A tyrosine on a helix marks the middle of this binding site, with an isoleucine beside it and a beta strand running nearby. The target is a ribosomal protein/NADH dehydrogenase domain-containing protein from Mucor, and the starting design is a 90-residue minibinder.

Target sequence: MSALKSQLKGLKELRLQFCQTSPSSSGLRDFVAKNYISIKQANPELPILVREASGIEARAFARFDKGVERKVILQNASAQEIENTLAQLTKSA

Starting binder: GSEAERRALLRQAKAALRQVGGPNEEKYYNKARGLLKKIKKKFPHHFMASVMIKYLKKRDKAKKAKDPKAEKKFRKALKILGESEFEVVQ

Predicted structure:
Amino acid sequence: MSALKSQLKGLKELRLQFCQTSPSSSGLRDFVAKNYISIKQANPELPILVREASGIEARAFARFDKGVERKVILQNASAQEIENTLAQLTKSA
Amino acid sequence: GSEAERRALLRQAKAALRQVGGPNEEKYYNKARGLLKKIKKKFPHHFMASVMIKYLKKRDKAKKAKDPKAEKKFRKALKILGESEFEVVQ
């Protein structure tokens, strides 16, 4: 199973942003629908902020201690690519 | 405006979901379902509302099937959705 479904040491916040209708965000929408609950169950204290807005690019932000933040663009990525990418994004440096 | 109405309806639906698992929980499932249906009628592309509705349907199906293990699983998921601090729209 993905590292996202285990405790994510050092991660303070995960933000996921996408368009509610566009095909280019469909992978991130699918990822959220399939995985949000499991990630929250493994990380009950981790805020996972989901923002949907018309026309925006699919993207994610991971925030760590001391305001350190990492960003990835997820436009046109599959749900599997997103799972792998977010596992890397959310690892402590 | 309509964005404020959407946010208020979602806030109320989440508040109802936070009350499931206790006495009178069917009242709160019914309230959440009604509020989410109103959101979907007025804002048909609201993604997080559709996720919440999906889990409500899964919970309802589990109750009809008399599957308490599945019902508990989906109750927990719905409570997580109601208790989560997350931003749904800009």

All structures and binding outcomes here come from computer prediction, with nothing measured at the bench. Every swap is made in the binder, and each variant is compared with the parent sequence, the best design up to that point.

## Positions 47, 77, 81 and 90

Swapping Phe47 to Leu, Ala77 to Lys, Leu81 to Glu and Gln90 to Asn is predicted to be severely damaging. In the parent, Phe47 nestles against the target's Phe18, Arg29, Val32 and Ala33, while Ala77 and Leu81 cover its Ile37. The variant has no reliable docked structure. Charges on this greasy surface may contribute, but no single swap can be blamed.

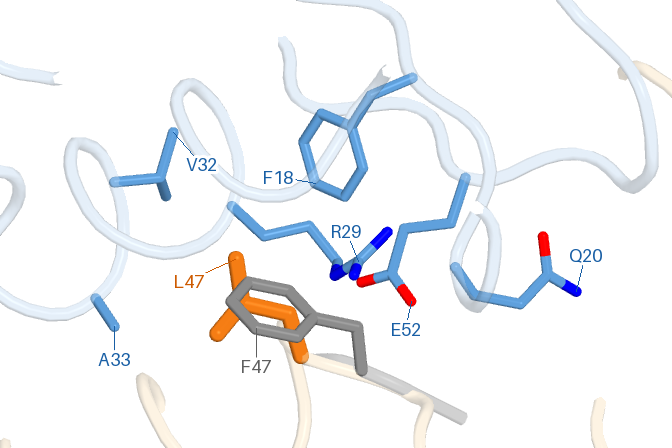
Phe47 to Leu near the target's Phe18, Arg29, Val32 and Ala33, with the old side chain gray, the new one orange and target residues blue. In every panel, a dashed line is a polar contact in that particular model; the text goes by what most predictions agree on, which may be fewer bonds.

## Position 90

Gln90 to Ser is predicted to be tolerated. The binder's last residue gives up resting on the target's Ala53 and only grazes Ser54, suggesting that this contact matters little. The parent stays.

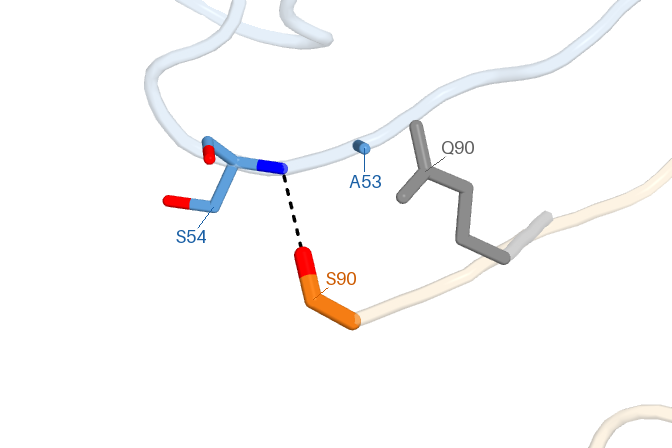
Gln90 to Ser, overlaid, beside the target's Ala53 and Ser54.

## Position 84

Ser84 to Ala is predicted to stabilize the complex. Both versions of this loop residue lean on the target's Tyr36, and a methyl group probably suits the ring better than a hydroxyl. The gain comes despite a lost salt bridge between binder Glu87 and target Arg51. This variant becomes the parent sequence.

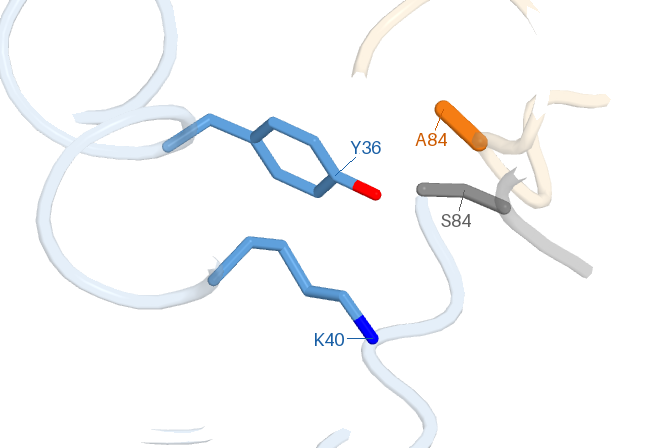
Ser84 to Ala with the target's Tyr36 and Lys40.

## Positions 48, 86, 88 and 89

Together, Met48 to Trp, Phe86 to Ser, Val88 to Lys and Val89 to Ile are predicted to be neutral. Trp48 keeps the target's Val50 and trades its Val32 for Tyr36, which binder residue 86 lets go. The binder's terminal strand loses backbone hydrogen bonds but finds target Pro47 and Gln17. Gains may offset losses, and the parent is unchanged.

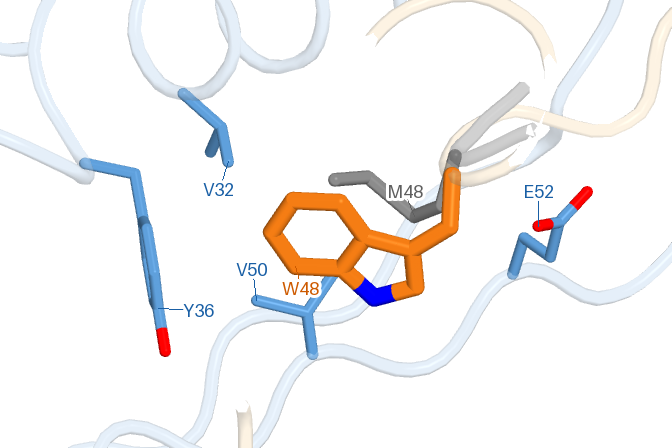
Met48 to Trp among the target's Val32, Tyr36, Val50 and Glu52.

## Positions 51, 80, 81 and 87

Val51 to Ile, Ile80 to Asn, Leu81 to Val and Glu87 to Arg are predicted to destabilize the complex greatly. The binder shifts, and Ile51 meets the target's Tyr36 instead of Ala33. Residues 80 and 81 lose their hold on target Tyr36 and Ile37, while Arg87 puts a positive charge beside target Arg51. Lost packing and repulsion could both contribute.

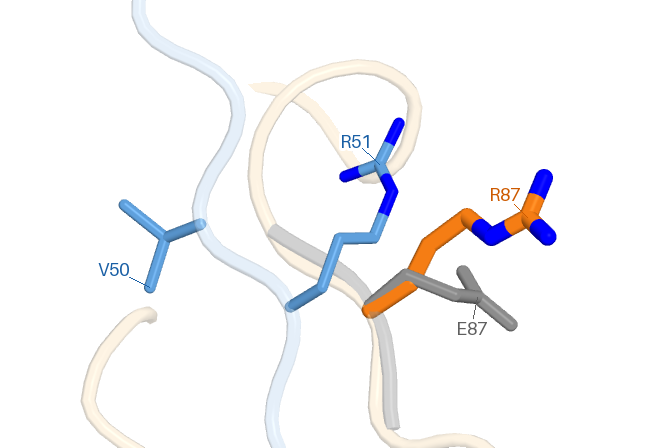
Glu87 to Arg next to the target's Val50 and Arg51.

## Positions 45, 46, 87 and 88

The prediction for His45 to Thr, His46 to Arg, Glu87 to Ile and Val88 to Ile is heavy damage. Binder residue 45 moves from target Thr21 to Gln20, and residue 46 remains peripheral. Ile87 lacks the parent's backbone bonds to target Val50 and Glu52, and Ile88 leaves Glu52. A loosened strand may contribute, although an earlier variant tolerated similar losses.

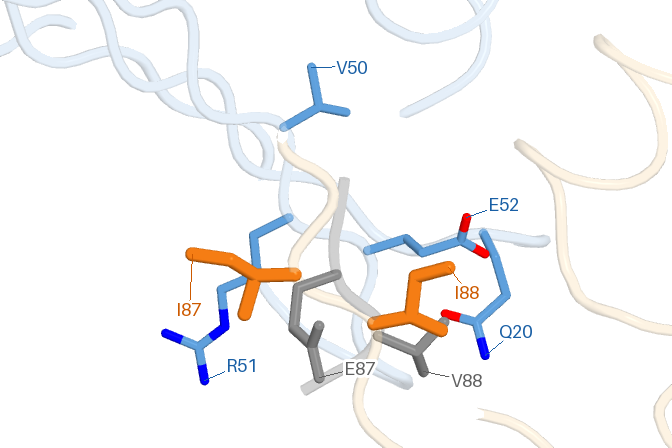
Glu87 to Ile and Val88 to Ile near the target's Val50, Arg51 and Glu52.

## Position 56

Leu56 to Thr is predicted to be highly damaging. The leucine makes no lasting contact with the target, yet the variant docks differently, with Thr56 hydrogen bonding to the target's Gln88. Leucine may support the binder's own fold, which threonine, smaller and less comfortable in helices, could disturb.

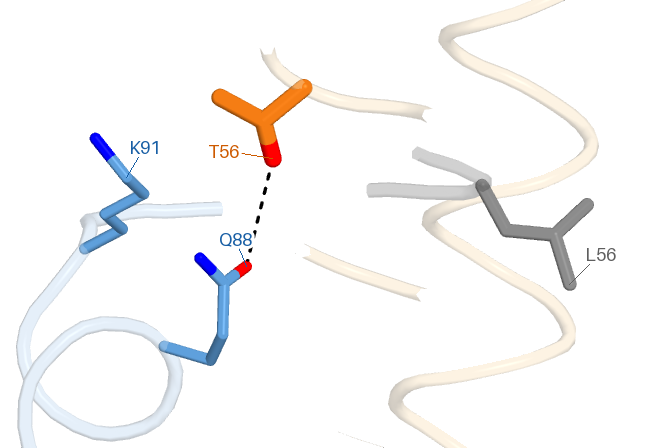
Leu56 to Thr, overlaid, with the target's Gln88 and Lys91.

## Positions 47, 81, 85 and 87

Combining Phe47 to Glu, Leu81 to Phe, Glu85 to Leu and Glu87 to Val is predicted to destabilize the complex severely. No trustworthy pose emerges. The swaps alter the packing against target Phe18 and Tyr36, along with binder residues that pair with the target's strand, so the cause cannot be isolated.

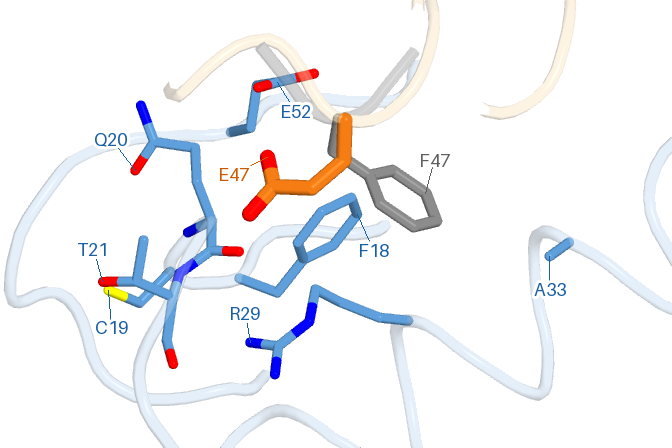
Phe47 to Glu, laid onto the parent's pose, near the target's Phe18, Arg29 and Ala33.

## Isoleucine at 77

Ala77 to Ile is predicted to be very damaging. This helix position still touches the target's Ile37, and binder Glu87 even regains its salt bridge to target Arg51. The contacts do not explain the drop, though a bulky, branched side chain may crowd the helices.

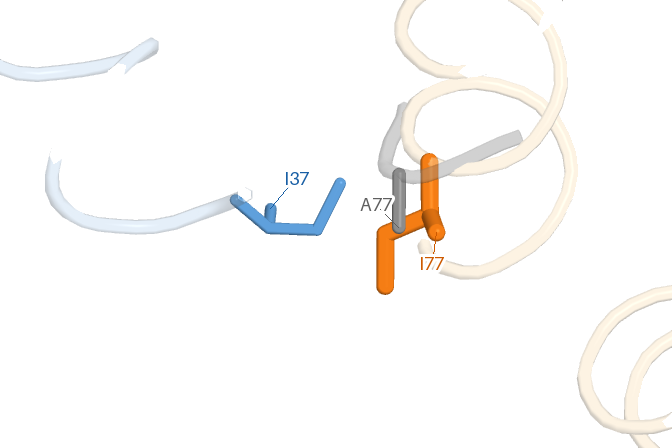
Ala77 to Ile against the target's Ile37.

## Serine at 77

Ala77 to Ser is predicted to be tolerated. Serine keeps the contact with the target's Ile37, hinting that small size matters more here than greasiness. The parent keeps alanine.

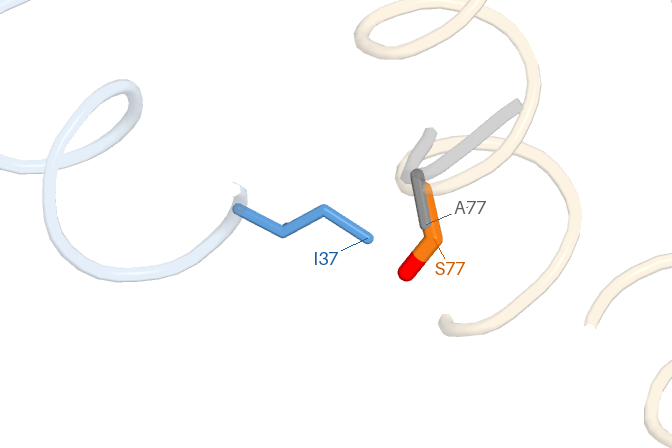
Ala77 to Ser against the target's Ile37.

## Positions 46, 86, 89 and 90

His46 to Leu, Phe86 to Tyr, Val89 to Pro and Gln90 to Met are predicted to destabilize the complex sharply. Binder residues 46 and 90 stay marginal, while Tyr86 holds the target's Val50 but loses Tyr36. Pro89 rests on target Ala53 and loses valine's backbone bond to Glu52. Proline has no amide hydrogen to donate, making it a plausible but unproven culprit.

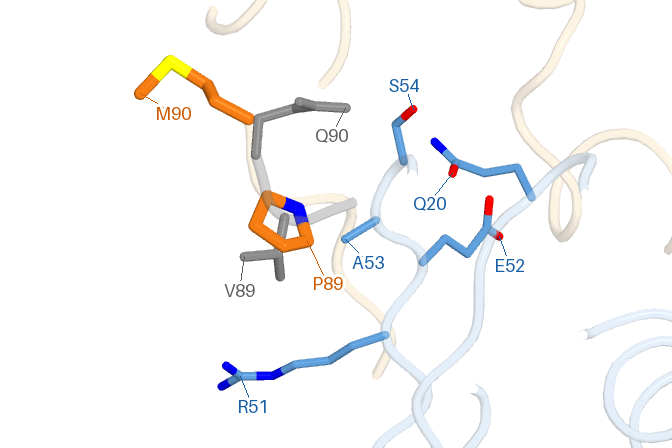
Val89 to Pro and Gln90 to Met near the target's Arg51, Glu52 and Ala53.

## Lysine at 77

Ala77 to Lys is predicted to be damaging, though less so than isoleucine. It too touches the target's Ile37. Limited room would fit all three swaps here, with flexible lysine perhaps bending partly out of the way.

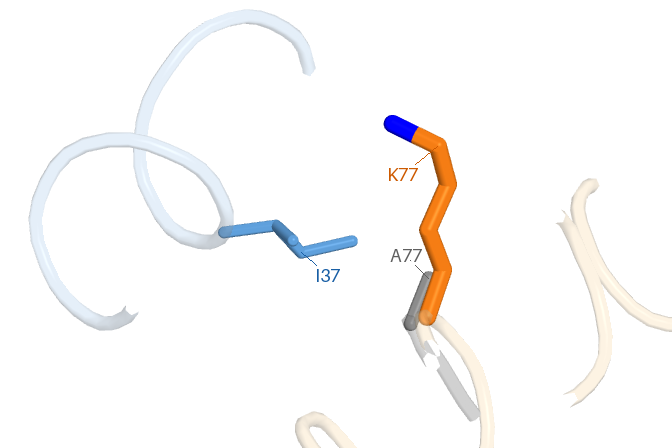
Ala77 to Lys against the target's Ile37.

## Position 55

Tyr55 to Phe is predicted to be tolerated. Either ring lies against the target's Ile37, so the hydroxyl appears dispensable. With no clear gain, the parent retains tyrosine.

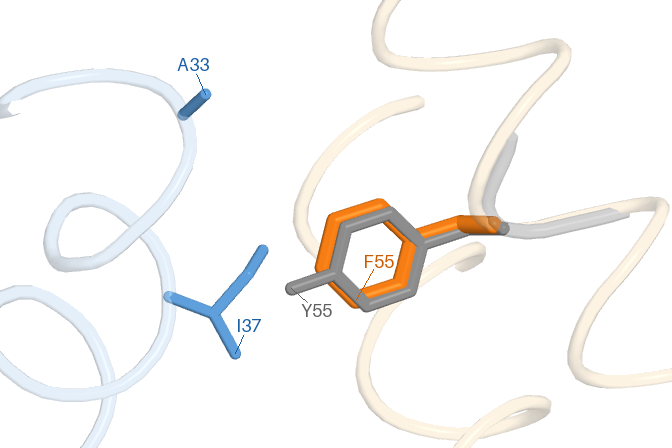
Tyr55 to Phe with the target's Ala33 and Ile37.

## Position 47

For Phe47 to Asp, the prediction is a major destabilization. The ring's packing against target Phe18, Arg29 and Val32 gives way to glancing contact with Arg29 and Ala33, and the neighboring binder residues His45 and Met48 lose contacts too. A new salt bridge from binder Arg6 to target Glu52 does not compensate. A short, charged side chain seems unable to fill this largely nonpolar pocket.

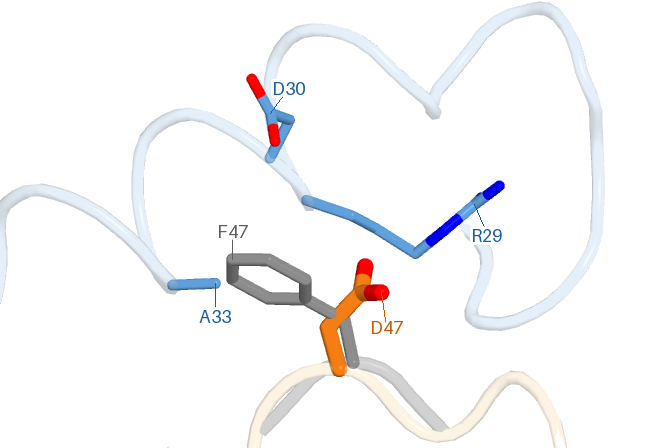
Phe47 to Asp, overlaid, near the target's Arg29, Asp30 and Ala33.

## Positions 84, 85, 88 and 90

As a set, Ala84 to Phe, Glu85 to Arg, Val88 to Ile and Gln90 to Ala are predicted to be damaging. Phe84 spans the target's Tyr36 and Val50, while binder Phe86 loses both, perhaps displaced. Arg85 drops a hydrogen bond to target Arg51, Ile88 slips off Glu52, and residue 90 stays free.

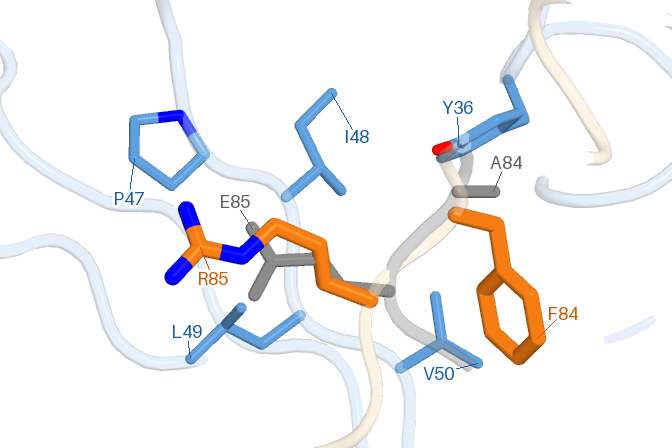
Ala84 to Phe and Glu85 to Arg near the target's Tyr36, Leu49 and Val50.

## Positions 6, 68, 77 and 86

Arg6 to Glu, Pro68 to Lys, Ala77 to Ser and Phe86 to Ser are predicted to be advantageous together. Binder residues 6 and 68 make no lasting target contact. Ser77 stays on target Ile37, and Ser86 keeps Val50 while releasing Tyr36. Elsewhere, binder His45 gains packing and a backbone hydrogen bond with target Gln20, and Phe47 now packs against Glu52. No single swap can take the credit, and all four are carried forward.

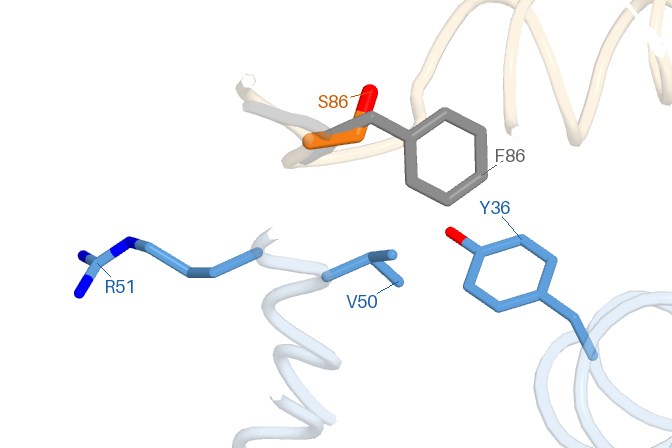
Phe86 to Ser with the target's Tyr36, Val50 and Arg51.

## What the target wants

That last variant, which also carries Ala84, is the best overall and is predicted to bind far better than the start.

Final binder: GSEAEERALLRQAKAALRQVGGPNEEKYYNKARGLLKKIKKKFPHHFMASVMIKYLKKRDKAKKAKDKKAEKKFRKSLKILGEAESEVVQ

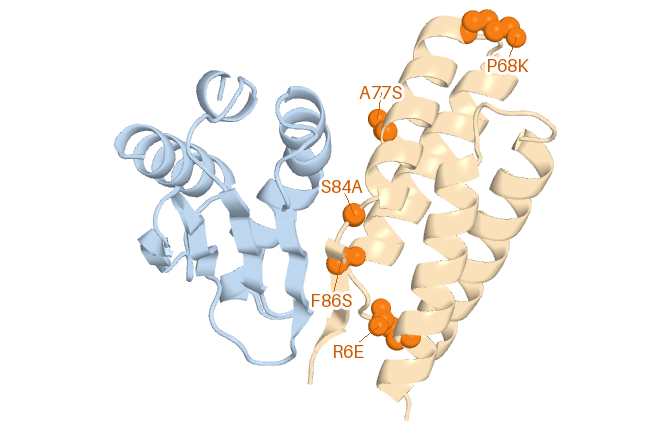
The final complex, with the target pale blue, the binder pale orange and changed side chains as orange spheres.

The predictions favor phenylalanine at binder position 47, filling the pocket by the target's Phe18, Arg29, Val32 and Ala33. Around target Tyr36 and Ile37, they favor an aromatic ring at binder position 55, alanine or serine at 77 and alanine at 84. The best design also keeps hydrophobic Ile80 and Leu81 there and pairs its terminal strand with target Val50 and Glu52, with Glu87 facing Arg51, though these were changed only in groups.

The same predictions argue against an acid at binder position 47, bulk at 77 and threonine in place of Leu56. More tentatively, avoid polar residues at 80 and 81, positive charge at 87 and proline at 89.